# Variants of a nanobody against UPF0301 protein DBW60_04635

The target is the bacterial UPF0301 protein DBW60_04635.

Target sequence: MKNLTNQIIIAMPHMQDDRFKKSVVLIFEHNMNGATGLIINKEIEKNISSKIINNLNENNDLEINSQIPMYFGGPLASERGLILHNSKGLAKDSIKIANELFLSSHINSIVKAEYMDKCNYKFMLGYAGWSSKQLDSEIENGDWIMQEAYSDFIFNKSGKQMWELAISSLGIEISDISTQGGIS

Starting nanobody, numbered sequentially along the chain: EVQLVESGGGVVQPGGSLRLSCAASGFSIQLYPMYWYRQAAGIERELIASIDFWGITKYVDSVKGRFTISRDNSENTMYLQMNSLRAEDTGLYYCARLNPDHRSPDGEHLYWGQGTLVTVSS

Predicted complex (target, then binder):
Amino acid sequence: MKNLTNQIIIAMPHMQDDRFKKSVVLIFEHNMNGATGLIINKEIEKNISSKIINNLNENNDLEINSQIPMYFGGPLASERGLILHNSKGLAKDSIKIANELFLSSHINSIVKAEYMDKCNYKFMLGYAGWSSKQLDSEIENGDWIMQEAYSDFIFNKSGKQMWELAISSLGIEISDISTQGGIS
Amino acid sequence: EVQLVESGGGVVQPGGSLRLSCAASGFSIQLYPMYWYRQAAGIERELIASIDFWGITKYVDSVKGRFTISRDNSENTMYLQMNSLRAEDTGLYYCARLNPDHRSPDGEHLYWGQGTLVTVSS
């Protein structure tokens, strides 16, 4: 069974689970005990993210810009999050995912990132998790396509475009079909 | 393989101190909520302290002010500093990691260490 740690998985157009329709997910753990990942292409509504950031600033004595985008990383632990970024020096305990792609839990580094040249980042809230063999079964059932994680793709495409480009690059036709699938 | 190994337990007099360690392997502790539980003889395990992704700590009232949870991400190790120990603090102490499962109606499960025994006696 292929290890998906540090890979991305792309939801196939017929995905039944509403929480993952049109999603691109970065897997940061995949082993015999299960899998854990972050949805990387679903931005949180600005009004909601502004309130969350203001509360974080107040509680942690920080000055994060309340207008920065936040992303829905998954339905679990939705009040806490992680930072996906491309700058090795942003936080000293960042975990390397791929070339110029790192994961960190240091929330105060977002303030620093605002002033750094050529630092791209995504502020992720919550995460997704799979029990033992659950993700493996979903792969075998054709619910996901695997792809290597690389920094330029992750940081230079809008969330909606990210999924569409990934699906199109695999030769899957999406032109006339609504992948938003109201009742699927 | 996910593993959690507790150490630092022992026998101590009331009012004494101990520092417990939870060494983690197979994952990075900064990416998961982590917990300390304790179990006195004949009683269910009880949550006593937690630390989330961002280092935010929470404690039950019975240990607040006496116990401090912390972690060292570079050593991949969580700690519990226990001060002003009391006889009722005697028990088996476990560290635990959250195992998220968004498809389960019961939600999340915990991975447990083996435990380390703390005995507070005069």

All structures and binding outcomes described here are computed predictions, and none has been measured experimentally.

1. The CDR2 mutation W54Y ranks lower than the starting design. W54 lies against target L56, R80, G81, I107 and F123 and hydrogen-bonds to the backbone of G81. The variant cannot be placed reliably on the target, so the explanation is an inference: the smaller tyrosine ring probably fills this largely hydrophobic site less well. The start remains the working design.

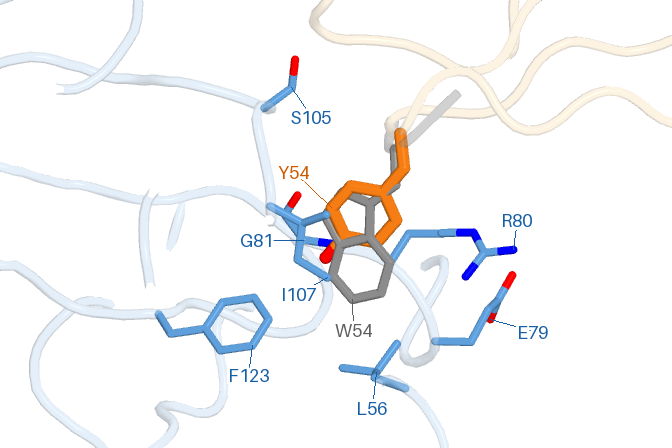
W54Y, with the old side chain in gray, the new one in orange and target residues, including L56, G81, I107 and F123, in blue. In every panel, a dashed line is a polar contact in that particular model; a bond that most other predictions lack is treated as absent in the text.

2. H102I, in CDR3, is predicted to impair binding. The histidine rests against target F20, P75, L76 and W130 and forms hydrogen bonds with R19 and G129. Isoleucine has neither a flat ring nor polar side-chain atoms, and either loss could matter, although its modelled complex is too uncertain to show which. H102 is retained.

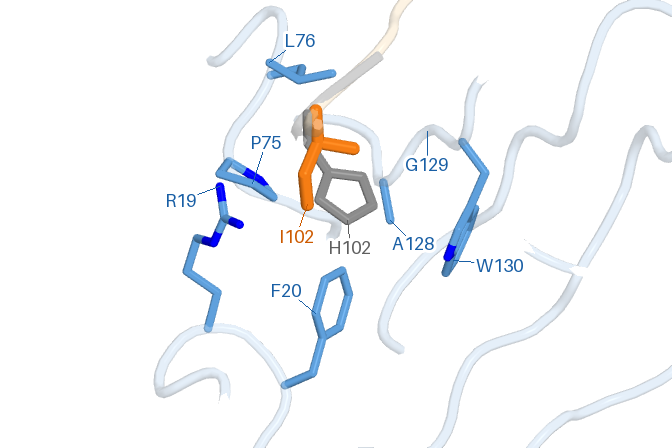
H102I among target R19, F20, P75, L76, G129 and W130.

3. D52R and F53T in CDR2, together with H102S in CDR3, rank higher. Binder position 52 exchanges a salt bridge with target R80 for one with E79, as suits its reversed charge. T53 gives up the phenylalanine's packing against target L82 and Y127 but hydrogen-bonds to the backbone of E79 and G81. S102 preserves the hydrogen bonds to target R19 and G129 while losing contact with L76 and W130. This comparison cannot assign the gain to any one mutation, and all three enter the working design.

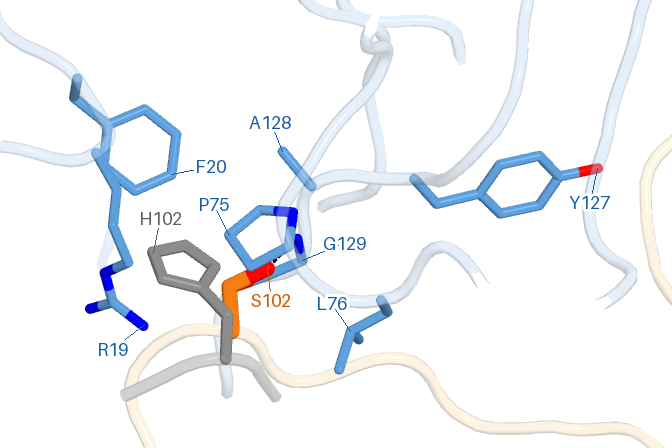
H102S beside target R19, F20, P75, L76 and G129.

4. With L31F in CDR1 and P100A in CDR3, predicted binding is reduced. L31 occupies a hydrophobic patch formed by target F28, L82, I95 and L103. Phenylalanine also reaches target S104 and S105, but its backbone hydrogen bond shifts from Y127 to R80, and A100 loses the proline's contact with Y127. A displaced CDR1 or a more flexible CDR3 could be responsible, and neither mutation is kept.

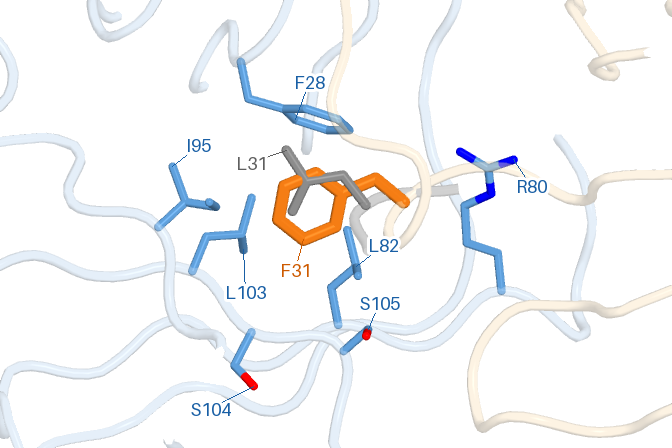
L31F with target F28, R80, L82, I95, L103 and S105.

5. The variant combining L31I, R52Q and W54P ranks far lower and is discarded. It alters the leucine in the hydrophobic patch, the arginine paired with target E79 and the tryptophan lying against target I107 and F123. No dependable binding geometry emerges. Proline removes a large aromatic surface and constrains the CDR2 backbone, which makes it a plausible cause, but the three effects cannot be separated.

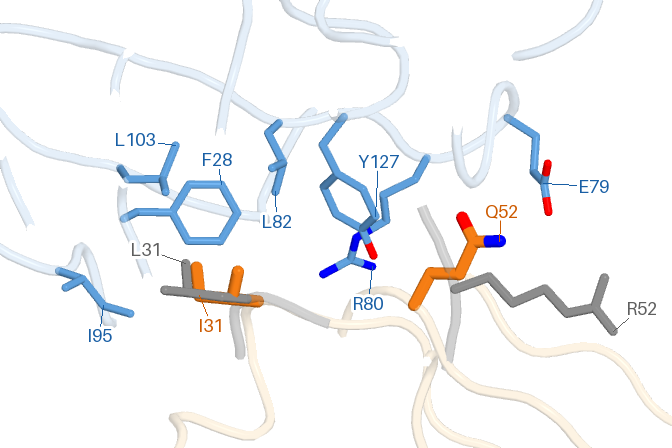
L31I and R52Q with target F28, E79, R80, L82 and I95.

6. F27V and L31F in CDR1, with E108D in CDR3, are predicted to impair binding. V27 makes fuller contact with target E29, F31 stays in the hydrophobic patch, and D108 retains the salt bridge to target R80. The binder's V2 loses a backbone hydrogen bond to target N33, but the contacts offer no clear explanation. L31F has now appeared in two lower-ranked variants, which suggests, without isolating it, that the patch prefers leucine. The working design stands.

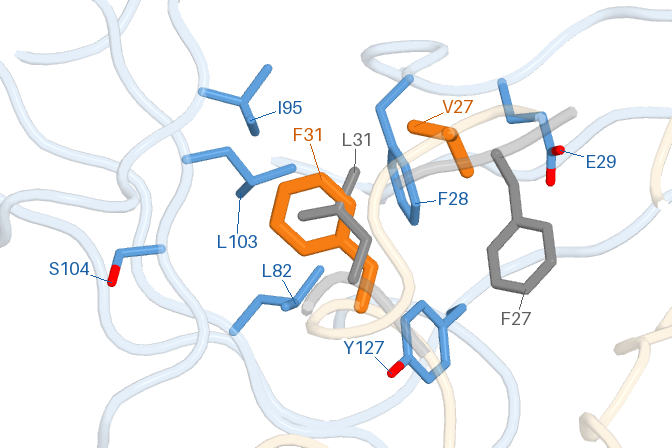
L31F and F27V near target F28, E29, L82, I95 and L103.

7. Y32E in CDR1 and D101Y in CDR3 leave predicted binding essentially unchanged. Y32 contacts target F28 and hydrogen-bonds to E29 and T36, whereas glutamate loses these interactions and puts a negative charge beside E29. Meanwhile Y101 leaves the aspartate's place at target S131 to hydrogen-bond with E29 and N31 and lie along N33 to T36. The new tyrosine may therefore compensate for the one removed. The pair is not adopted.

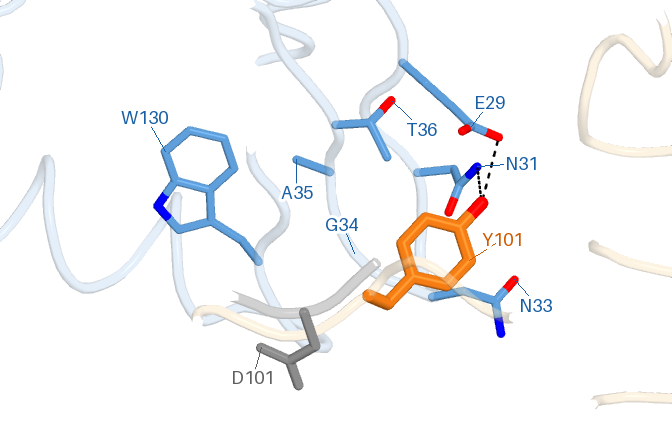
D101Y with target E29, N31, N33, G34, A35 and T36.

8. Predicted binding is greatly reduced when Y32S, S102R and E108Y are made together. S32 loses the tyrosine's hydrogen bonds to target E29 and T36, and Y108 gives up the salt bridge to target R80 without finding a stable partner. R102 gains salt bridges with target D17 and E138, but it forfeits the hydrogen bonds to R19 and G129 and sits near the positive charge of R19. The new ion pairs apparently cannot offset the combined losses, and the variant is set aside.

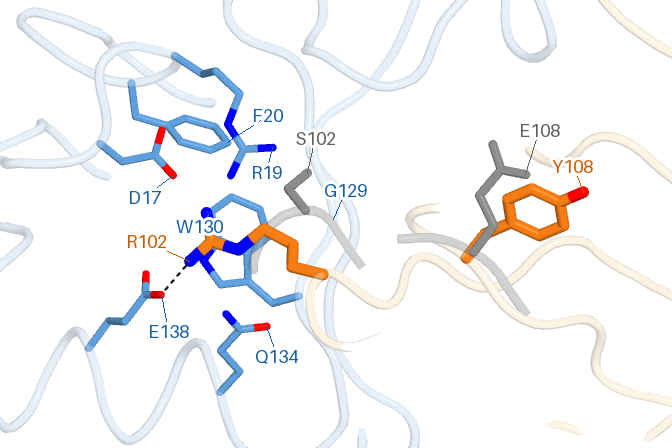
S102R and E108Y near target D17, R19, G129 and E138, with the old binder laid onto the new pose.

9. S102I alone ranks about level with the working design. Isoleucine keeps the main-chain hydrogen bonds to target R19 and G129 and the packing against F20 and P75, while trading a side-chain hydrogen bond to G129 for nonpolar contact. Because the main-chain bonds need no particular side-chain group, they may explain why these two residues perform alike. Serine stays.

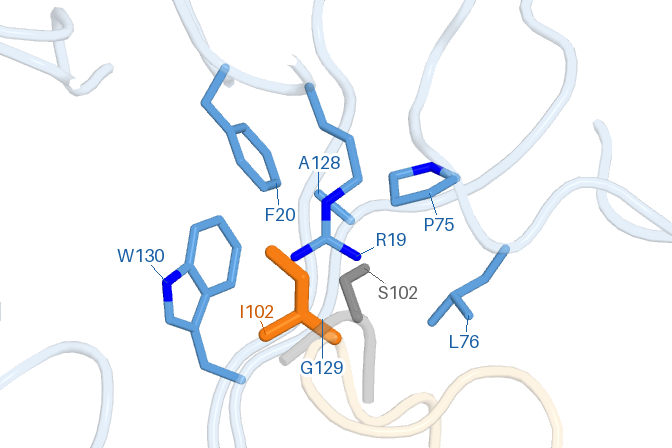
S102I beside target R19, F20, P75 and G129.

10. S102D makes no appreciable difference to predicted binding. Aspartate hydrogen-bonds to the backbone of target G129, retains the bond to R19 and touches F20, P75 and L76, although the main-chain pairing with G129 disappears. Gains and losses seem to balance, with no evident benefit from a negative charge near R19. The mutation is not carried forward.

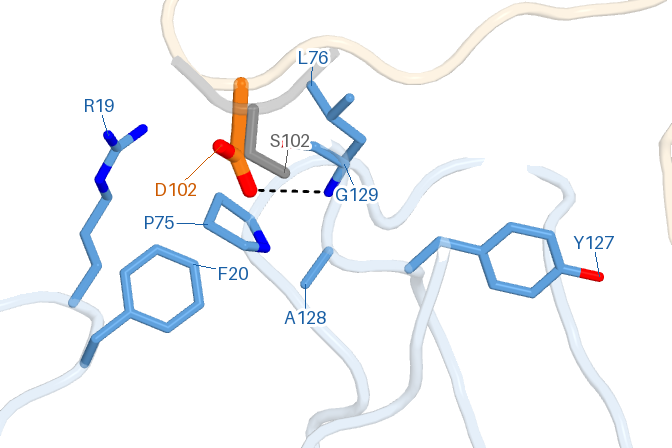
S102D among target R19, F20, P75, L76 and G129.

11. With F27M and E108D, predicted binding is again about the same. Methionine, like phenylalanine, only grazes target E29, and the shorter aspartate still forms the salt bridge to target R80. Neither is kept, but the apparent tolerance of E108D points toward F27V or L31F as the source of the decline in variant 6.

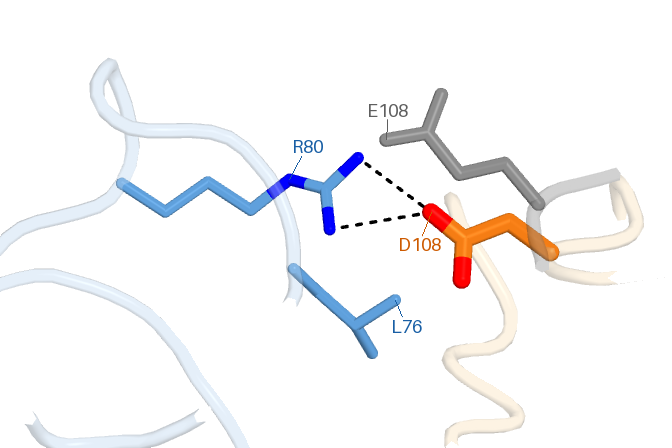
E108D with target L76 and R80.

12. L31Y in CDR1 and I56N in CDR2 are predicted to impair binding severely. Both replace aliphatic side chains with more polar ones: L31 sits among target F28, L82, I95 and L103, and I56 rests against target N60. The variant's position on the target is uncertain. Burying a bulky ring and its hydroxyl in the hydrophobic patch could be costly, in line with the L31F variants, though I56N may contribute. Both are dropped.

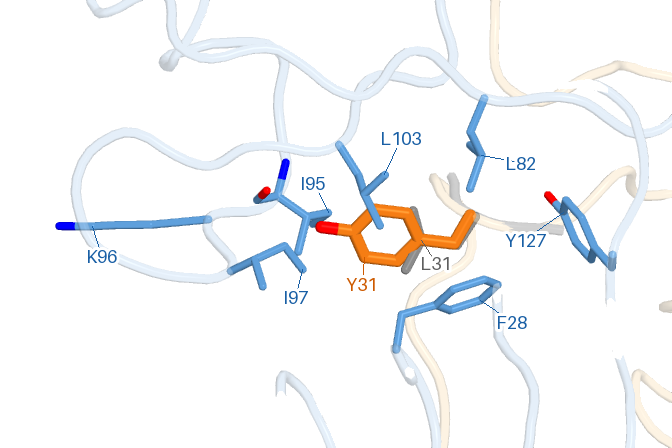
L31Y near target F28, L82, I95 and L103, with the variant laid onto the earlier design's pose.

13. S102H, which returns this position to its starting residue, is predicted to improve binding. Histidine makes the same hydrogen bonds to target R19 and G129 as serine and extends the packing to L76, G129 and W130. Elsewhere, the binder's R103 loses both a salt bridge to target D17 and an unfavorable approach to R19. Serine, isoleucine and aspartate all lack the W130 contact, so a ring that both covers this surface and hydrogen-bonds is the likely advantage. H102 joins R52 and T53 in the working design.

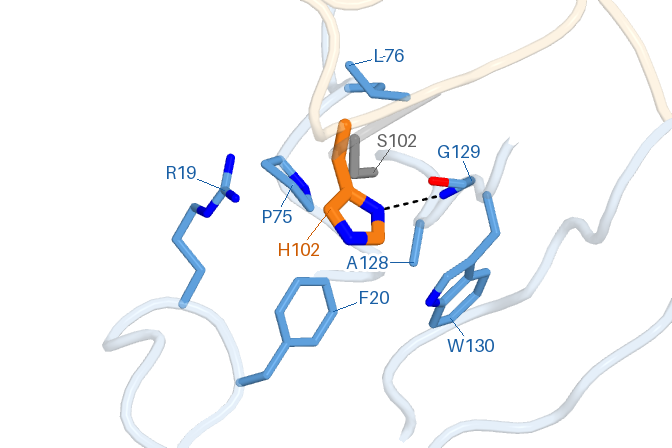
S102H with target R19, F20, P75, L76, G129 and W130.

14. The CDR3 mutation N99R leaves the ranking much as it was. Asparagine has no persistent contact with the target, and arginine merely brushes target S131, consistent with a peripheral position. The binder's R52 also comes close to the like charge of target R80 in this model. The working design keeps N99.

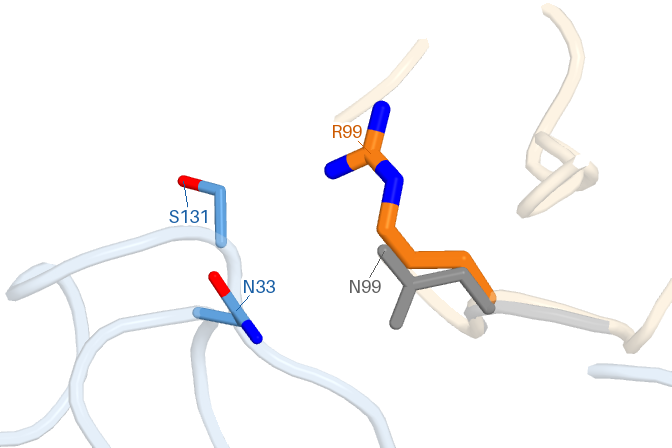
N99R with target N33 and S131.

15. Q30L and Y32G in CDR1, combined with P100T in CDR3, rank far lower. Leucine cannot form the side-chain hydrogen bonds that Q30 makes to target D93 and S105. Glycine removes the tyrosine that bonds to target E29 and T36, and threonine replaces a proline lying against T36 and Y127. No reliable complex is predicted, so any of these losses could contribute, and none of the mutations is retained.

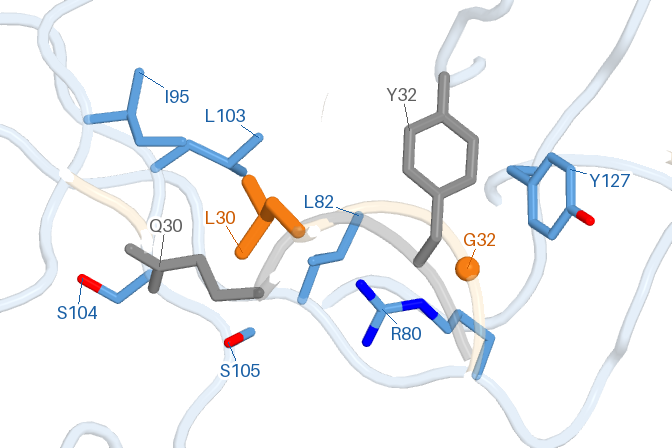
Q30L and Y32G near target L82, I95, S105 and Y127.

16. Predicted binding is improved by R52Q together with N99R. Q52 exchanges the salt bridge with target E79 for a hydrogen bond to target R80, which also gains one from the binder's Y35. R99 makes only glancing contact with target N33. Since N99R alone has no clear effect, R52Q probably supplies the gain, at least alongside R99. A neutral amide may suit the adjacent, oppositely charged E79 and R80 because it is repelled by neither. Both mutations enter the working design.

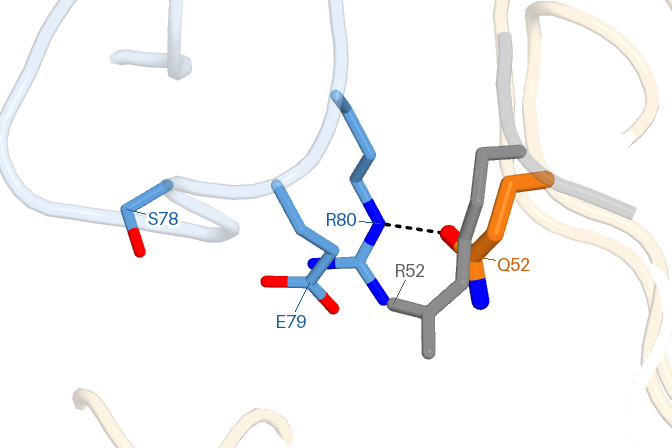
R52Q beside target S78, E79 and R80.

17. S28L, a single mutation in CDR1, sharply reduces predicted binding. Leucine contacts target I95 as serine does, but the nearby binder residue Q30 loses its hydrogen bonds to the side chain and backbone of target S105. The added bulk may shift the loop enough to break these bonds, and new contacts between the binder's V2 and target N33 do not compensate. S28 is retained.

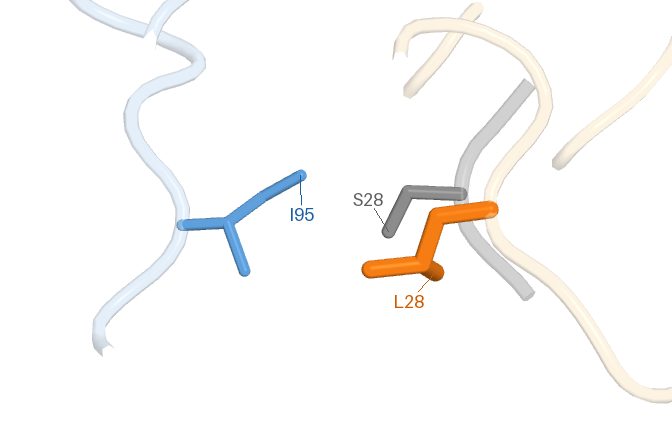
S28L with target I95.

18. S28T, paired with H109Y in CDR3, ranks far lower and is not adopted. Threonine still touches target I95, and neither residue at binder position 109 engages the target consistently. Q30 again loses its hydrogen bond to the backbone of target S105. The parallel with S28L suggests that even an added methyl group disturbs CDR1, although an indirect effect of H109Y cannot be excluded.

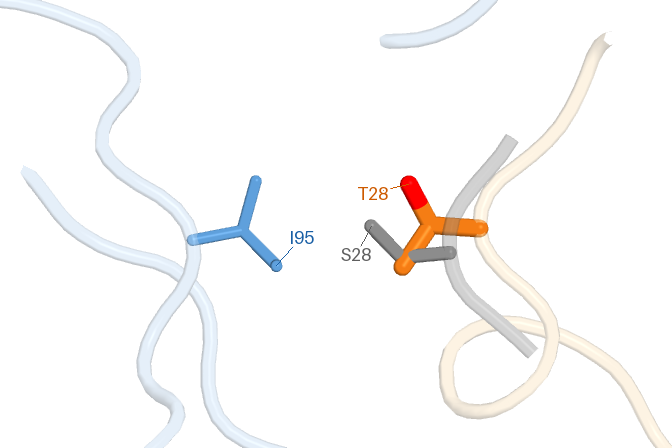
S28T with target I95.

The best design overall is variant 16, which differs from the start by D52Q, F53T and N99R. It ranks far higher than the starting design, and its interface is predicted with moderate confidence.

Final sequence: EVQLVESGGGVVQPGGSLRLSCAASGFSIQLYPMYWYRQAAGIERELIASIQTWGITKYVDSVKGRFTISRDNSENTMYLQMNSLRAEDTGLYYCARLRPDHRSPDGEHLYWGQGTLVTVSS

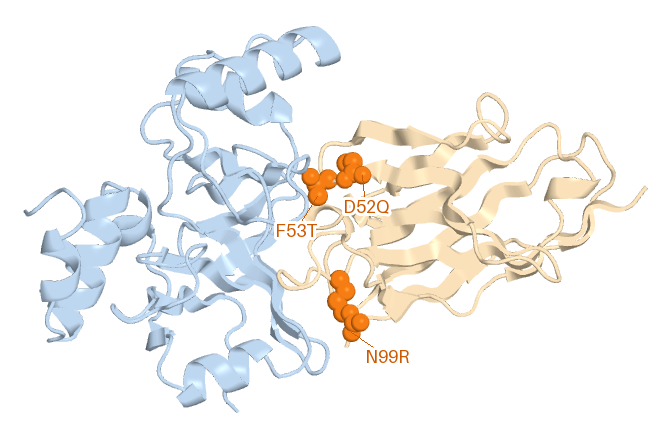
The final complex, with the target in pale blue, the binder in pale orange and the side chains that differ from the start as orange spheres.

In CDR1, the predictions favor a small serine at position 28 and a glutamine at 30 that can hydrogen-bond to target D93 and S105. Leucine at 31 suits the hydrophobic patch around target F28, L82 and I95, while tyrosine at 32 supplies hydrogen bonds to target E29 and T36. In CDR2, they favor neutral polar residues, Q52 and T53, facing target R80 and the G81 backbone, followed by tryptophan at 54 against target I107 and F123. In CDR3, histidine is the best residue tried at 102, where it bonds to target G129 and covers F20, L76 and W130. The binder's R97 and R103 form salt bridges with target E29 and E138, but their importance is untested.

The modelled interface tolerates N99R and the conservative pair F27M and E108D. Single mutations argue against leucine at binder position 28, tyrosine at 54 and replacing the histidine at 102. Combined mutations argue, less directly, against threonine at 28, aromatic residues at 31, proline at 54, and removing the hydrogen bonds of Q30 or Y32 without providing a substitute.